# Substitutions in a nanobody against an Mth938-like protein

The target is an Mth938-like domain-containing protein from Profftella, possibly one domain of a longer chain.

Target sequence: MELKKIINTKHQTIVAYTNYGVKFRNGIFYTKSFLVSPEIDPIFWSINKYNFLTKKDFIHISKFNPSVVILGTGNIQHFIHPKLTYILTQKNIGIECMNNQAACRTYNILVSDDIKAMLALILD

Starting nanobody sequence: EVQLVESGGGVVQPGGSLRLSCVASRIGFGFILMAWYRQTPGNQRDWLATILSSSFISYADSVKGRFTVSRDNAKNTVYLQMNSLRPEDTALYYCRDRFYGYWGQGTLVTVSS

This is the structural model for those sequences.
């Protein structure tokens, strides 16, 4: 009987969002910005404020080919100019911006519905 | 506290169309993650479609191509346009806020000749 190592990728979700970081179901705790999807481990992201985002960030994100990107822009929602996210629109990839708490919750809900979501979370 | 109110249900012939509306009671509610479901007697509610606040929409295979979800954020309203209706589409239709956890009361659609 093989009980232990097969972790269903549907369960690679966030179990805690706190004042100082984010904990995933696999136990790993992140205090810096990251990209994550159900099929990949969190990838370190050097952006620590929404206003440092560039087109290159969204070009990089687009290469993962998610159905939708959930962008957490920090403790409050910030406006992200469409010129930065245009590559996603061209590829029919959704982009949804919100504060970090809402982003984590939205990501978990979409993953539970088997939607190919990517969470891009900016932690300051 | 928010109430979701569905409307637009009714009786329609096979092949016909209906548009359902779901209105949130509080102005400035701000839809984040809304979904449509339907339920026939004795069955669980079936997911039909999900719409996020900007542009992302996803459909169940059973309704893809026939049903369209849209929204009007100024009116705090989400719509379900149902085309090419069939007798098996007869059900109580619900909208749901998945983010905050609210259900509407449902609106009945009957497709019969």

The site centers on a target strand (I95 to M98) and a helix (Q101 to D113), with S67, V68 and I115 nearby. Numbering runs sequentially along each chain, with no antibody scheme. All structures and binding effects here come from computation, not measurement.

## L33V

Binder L33, in CDR1, lies against target I109 and L110. Is the predicted effect of L33V on affinity positive, negative or null?

Positive, and this mutant becomes the running best. V33 meets target T106 and I109, so the shorter side chain may fit the helix more comfortably. Binder R98 gains a hydrogen bond to target S112, while binder S54 loses one to target E96.

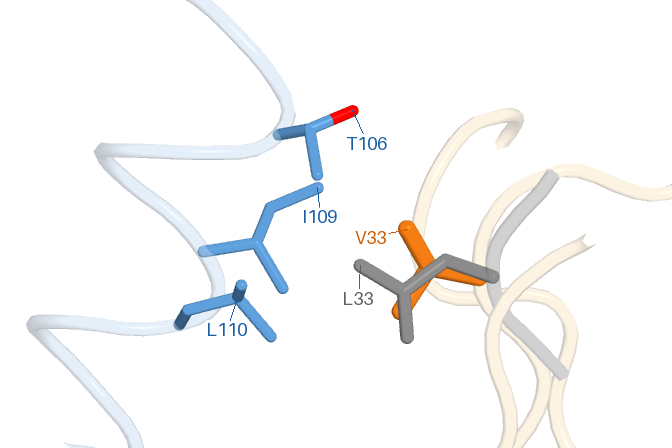
L33V beside target T106, I109 and L110, with the old side chain gray, the new one orange and target residues blue. Dashes in these pictures mark polar contacts in a single prediction; only those that persist from model to model count as bonds in the text.

## F99L

Binder F99, in CDR3, touches target A102 and R105, with a backbone hydrogen bond to the latter. Can you tell whether F99L damages the modelled interface?

It likely benefits binding, and is carried forward. L99 touches both residues and adds target T106, perhaps because leucine follows the helix surface better than a flat ring. Binder I32 now reaches target M98, and binder S54 regains its bond to target E96, though the bond to target S112 goes.

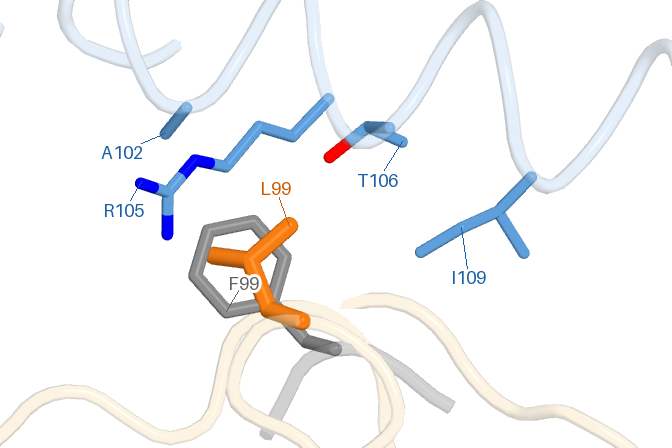
F99L with target A102, R105, T106 and I109.

## S53I

Binder S53, in CDR2, hydrogen-bonds to target E96 through both backbone and side chain. Plainly put, does S53I help or harm predicted binding?

Neither, really, so the running best stands. I53 keeps only the backbone bond, which suggests that the serine hydroxyl is dispensable.

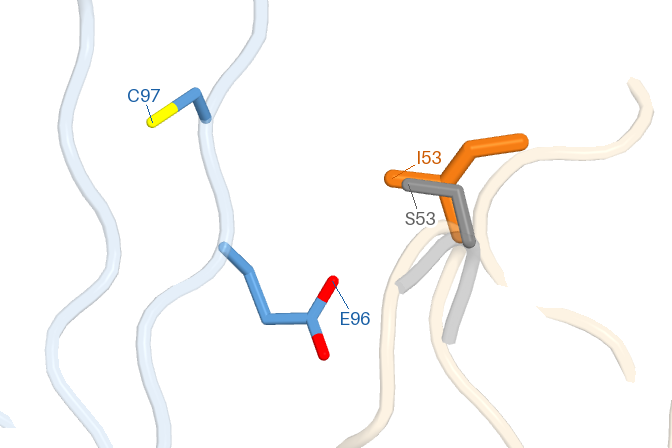
S53I with target E96 and C97.

## I32S

Binder I32, in CDR1, rests on target M98. True or false: I32S is predicted to outperform the running best.

False, it underperforms and is dropped. S32 only grazes target E96 and M98, and binder L52 loses target T106 and L110. New contacts from binder W47 and S58 do not compensate. A small polar residue probably covers the hydrophobic methionine poorly.

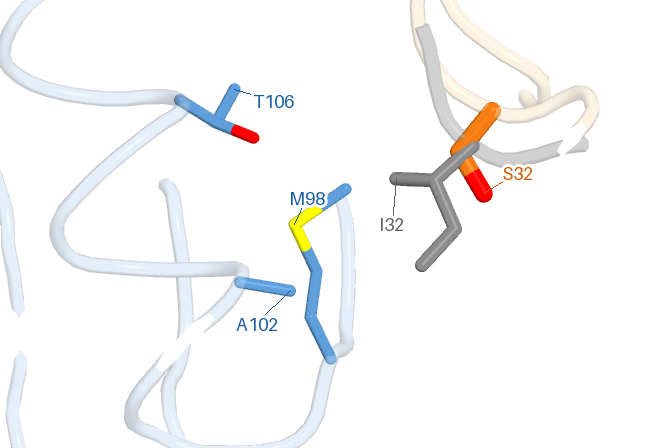
I32S with target M98, A102 and T106.

## F29G+S53I+S54R+Y100W

Binder F29, in CDR1, has no steady target contact. Binder S53 and S54 hydrogen-bond to target E96, and binder Y100, in CDR3, brushes target R105. Is this combination expected to enhance or reduce affinity?

It is expected to enhance it, and all four substitutions enter the running best. G29 makes no steady contact either. I53 and R54 keep the backbone bonds to target E96, R54 adds packing on target I95, and W100 settles against target R105. Tryptophan's broad ring suits arginine, but no single substitution can take the credit, and S53I alone was neutral.

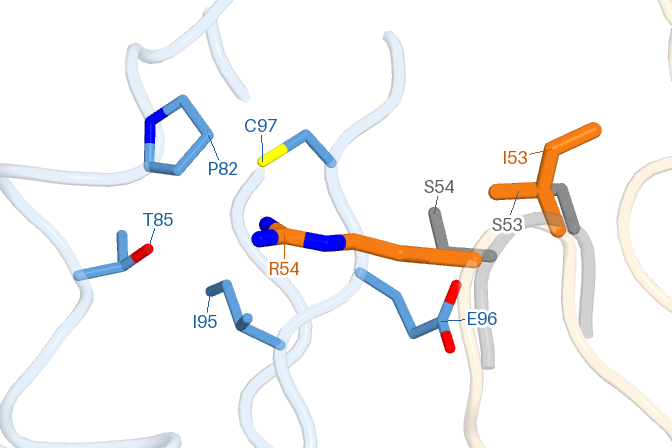
S54R and S53I with target P82, T85, I95, E96 and C97.

## L52W

Binder L52, in CDR2, sits against target E96, T106 and L110. Is the predicted effect of L52W positive, negative or null?

Strongly negative, and the mutant is discarded. No reliable binding arrangement emerges, so there are no new contacts to read. Tryptophan may be too bulky for this spot between strand and helix.

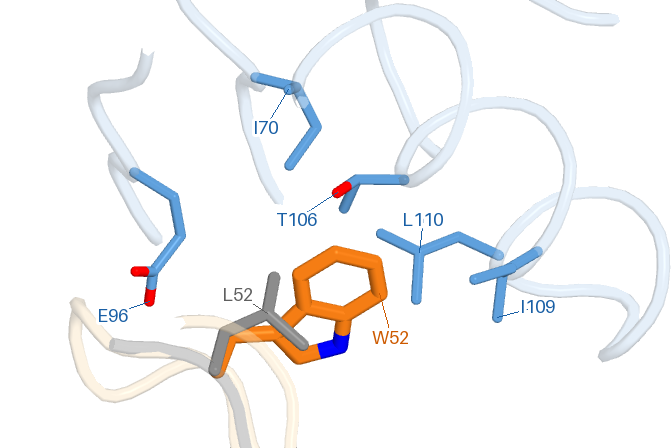
L52W laid onto the earlier design's pose, with target I70, E96, T106, I109 and L110.

## S55N+F56L+R98S+L99V

In CDR2, binder S55 and F56 make backbone bonds to target E96, and F56 also covers target S67, V68 and I115. In CDR3, binder R98 touches target I109 and forms a salt bridge with target D113, while binder L99 contacts target A102, R105 and T106. Does this combination damage the modelled interface?

Yes, binding likely suffers badly, so it is set aside. The nanobody shifts: N55 has no steady contact, L56 moves to target N92 and G94, S98 only skims the helix, and V99 keeps just target A102. Losing backbone bonds and the salt bridge together may explain this, though the blame cannot be divided.

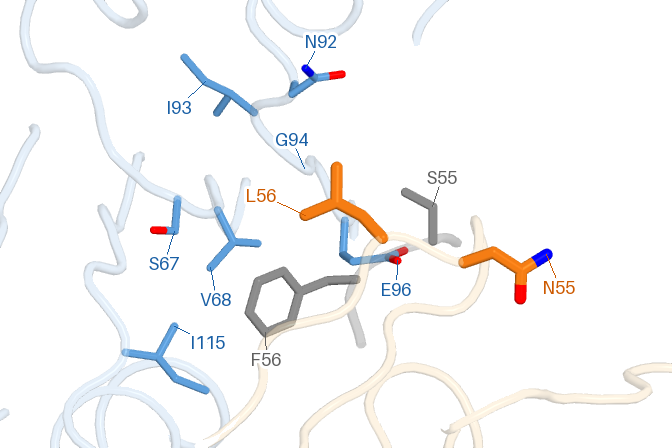
F56L and S55N with target S67, V68, N92, G94, E96 and I115.

## L52F

Binder L52 spans target E96, T106 and L110. Does L52F help or harm predicted binding?

It harms it greatly, and leucine stays. F52 touches the same residues, so the contacts do not explain the drop. As with tryptophan, an aromatic ring may be the wrong shape here.

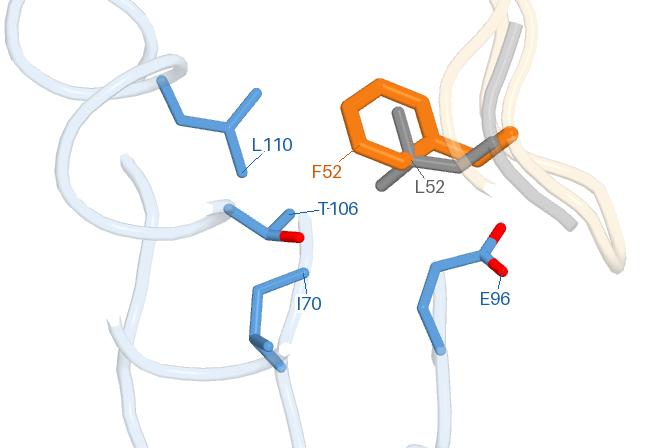
L52F with target I70, E96, T106 and L110.

## R98K

Binder R98 lies along target I109 and pairs with target D113. True or false: R98K is predicted to outperform the running best.

False, it falls far behind and is not kept. K98 retains both the packing and the salt bridge, leaving no obvious cause. Arginine's flat, hydrogen-bonding tip may offer something that charge alone does not.

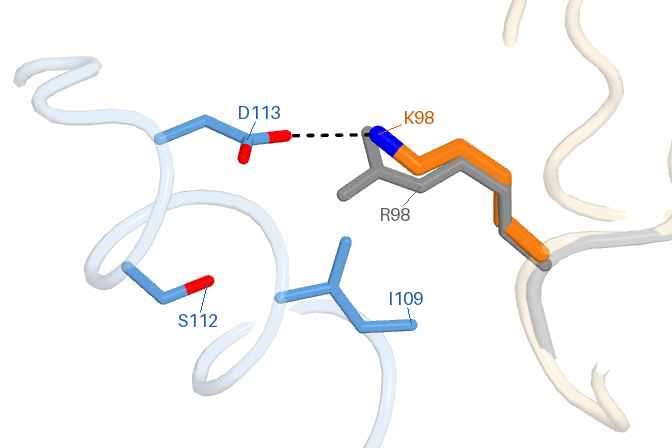
R98K with target I109, S112 and D113.

## T50I

Binder T50, in CDR2, makes only glancing contact with target D113. Is T50I expected to enhance or reduce affinity?

It is expected to reduce it, so threonine remains. I50 grazes target I109, L110, D113 and I115 without packing firmly. Placing a nonpolar group beside the charged aspartate may cost more than these light contacts return.

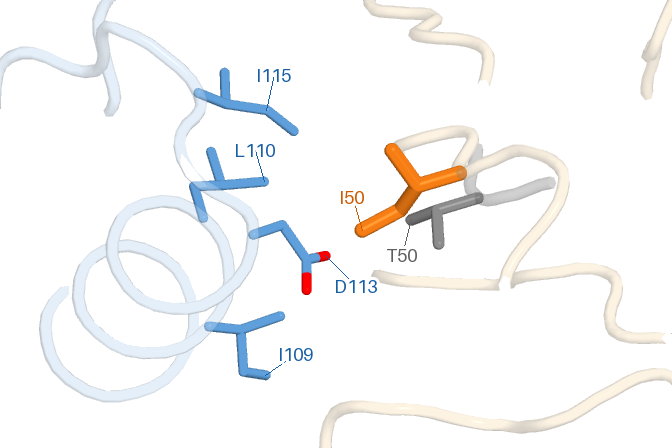
T50I with target I109, L110, D113 and I115.

## I53K+R54V+S58F+W100S

Binder I53 and R54 make backbone bonds to target E96, and R54 also touches target I95. Binder S58, in CDR2, brushes target I115, and binder W100 rests on target R105. Is the combined effect on predicted affinity positive, negative or null?

Null, and the running best is unchanged. K53 and V54 keep the backbone bonds, K53 adds a hydrogen bond to target Q77, and F58 covers target L110, D113 and I115. However, S100 hardly reaches target R105, and binder L52 and L99 lose some helix contacts. Gains and losses may cancel.

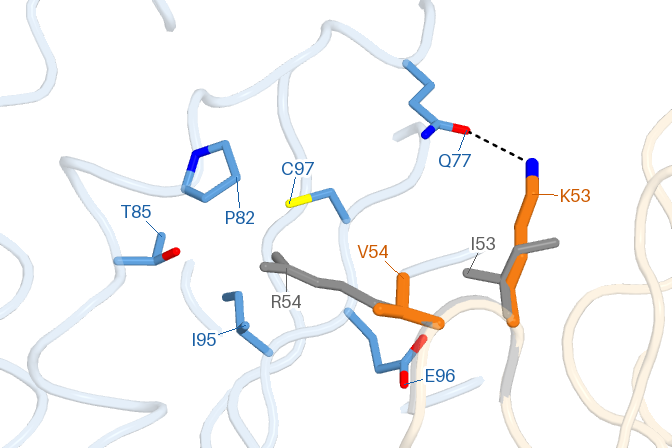
R54V and I53K with target Q77, P82, T85, I95, E96 and C97.

## L52N+S55N+R98Y+L99T

Binder L52 and S55 both contact target E96, while binder L52, R98 and L99 engage the target helix, including the salt bridge to D113. Does this combination damage the modelled interface?

Yes, severely, and it is discarded. The prediction finds no dependable placement for the nanobody. Making two leucines polar while removing the bridging charge plausibly costs too much, but no one substitution is isolated.

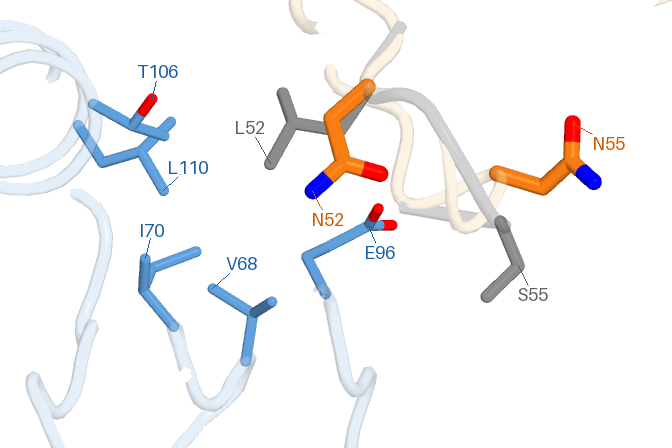
L52N and S55N laid onto the earlier design's pose, with target V68, I70, E96, T106 and L110.

## R98T

Binder R98 contacts target I109 and supplies the salt bridge to target D113. Does R98T help or harm predicted binding?

It harms it, so arginine stays. T98 keeps target I109 but loses the bridge, and binder I32, V33 and L99 each lose a contact. Binder Y37 and W47 now meet target D113, which may soften the loss. Lysine fared worse despite keeping the bridge, so the preference seems to be for arginine itself.

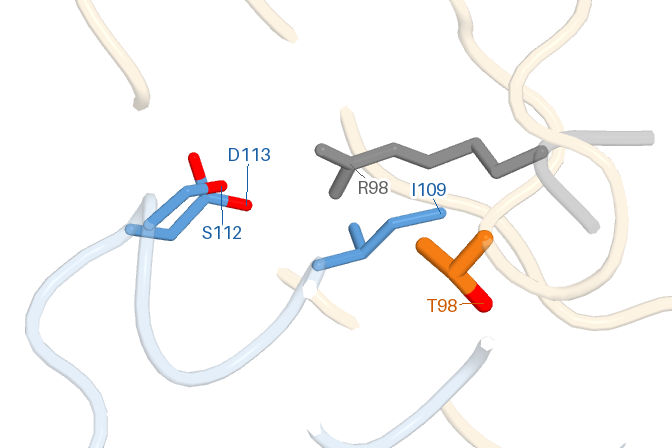
R98T with target I109, S112 and D113.

## I32T+V33A+L52Y+R54L

Binder I32 touches target M98, and binder V33 touches target T106 and I109. Binder L52 spans target E96, T106 and L110, while binder R54 meets target I95 and E96. True or false: this mutant is predicted to outperform the running best.

False, it underperforms by a wide margin and is dropped. The nanobody moves, with Y52 hydrogen-bonding to target D113 and L54 reaching target V68, G94 and E96. T32 and A33 make reduced contact. The backbone bonds from binder positions 53 to 56 to target E96 disappear, a likely cause, though it cannot be pinned on one substitution.

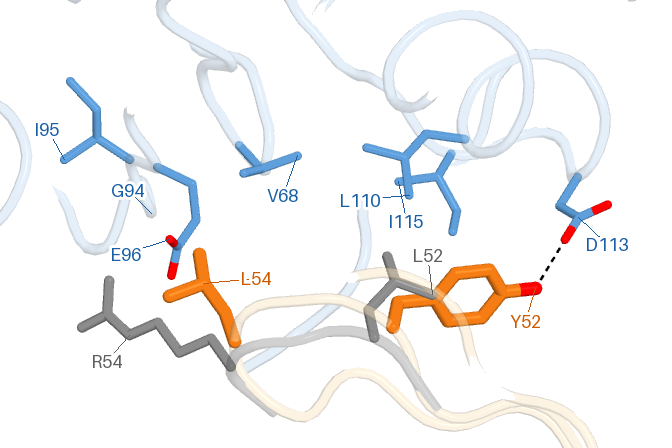
L52Y and R54L, with the old binder laid onto the new pose, among target V68, G94, E96, L110, D113 and I115.

## L99R

Binder L99 packs against target A102, R105 and T106, with a backbone bond to R105. Is L99R expected to enhance or reduce affinity?

It is expected to reduce it sharply, and leucine is retained. R99 keeps the backbone bond but loses target A102 and T106, and puts a positive charge close to target R105. Repulsion is a likely contributor, and binder W100 also loses its packing on that arginine.

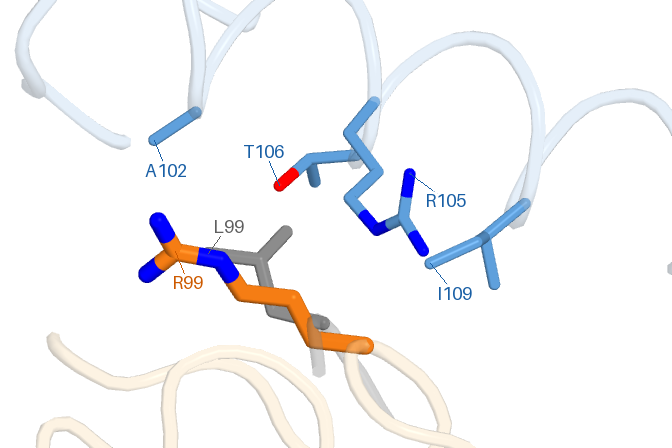
L99R with target A102, R105, T106 and I109.

## F56W

Binder F56 covers target S67, V68, E96 and I115, with a backbone bond to E96. Is the predicted effect of F56W positive, negative or null?

Null, so phenylalanine stays. W56 keeps the backbone bond and trades target S67 for L110, which binder L52 stops touching. There seems to be room for the larger ring, but no net gain from it.

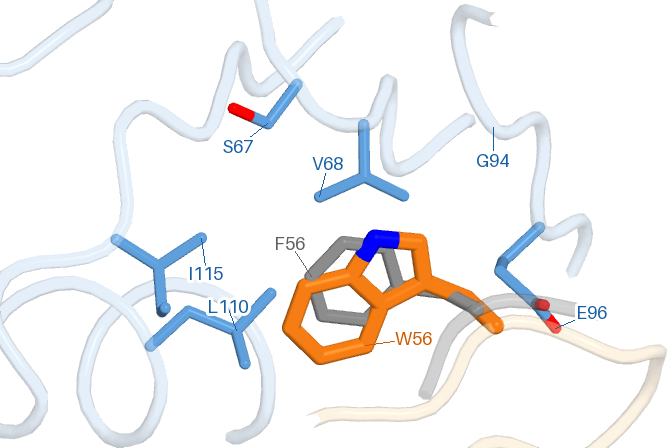
F56W with target S67, V68, G94, E96, L110 and I115.

## What this target wants

The best design overall carries F29G+L33V+S53I+S54R+F99L+Y100W. Its modelled interface is confident, and it is predicted to bind far better than the start.

Final nanobody sequence: EVQLVESGGGVVQPGGSLRLSCVASRIGGGFIVMAWYRQTPGNQRDWLATILIRSFISYADSVKGRFTVSRDNAKNTVYLQMNSLRPEDTALYYCRDRLWGYWGQGTLVTVSS

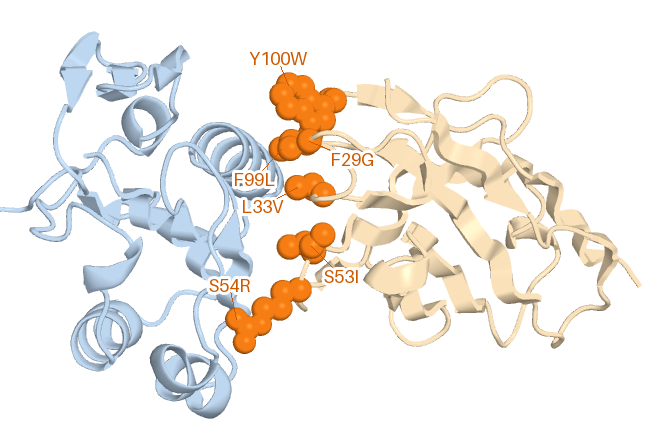
The whole final complex, with the target pale blue, the binder pale orange and side chains that differ from the start as orange spheres.

The predictions favor a CDR2 whose backbone, at positions 53 to 56, hydrogen-bonds to target E96. Side chains at 53 and 54 appear flexible in identity, and either phenylalanine or tryptophan serves at 56, over target V68 and I115.

They also favor aliphatic binder side chains of moderate size: I32 on target M98, and V33, L52 and L99 along the helix. Binder position 98 prefers arginine, facing target D113. Binder W100 packs on target R105, though its own contribution is never isolated.

The changes to avoid, by these predictions, are aromatic rings at binder position 52, serine at 32, isoleucine at 50, lysine or threonine at 98, and a positive charge at 99 beside target R105.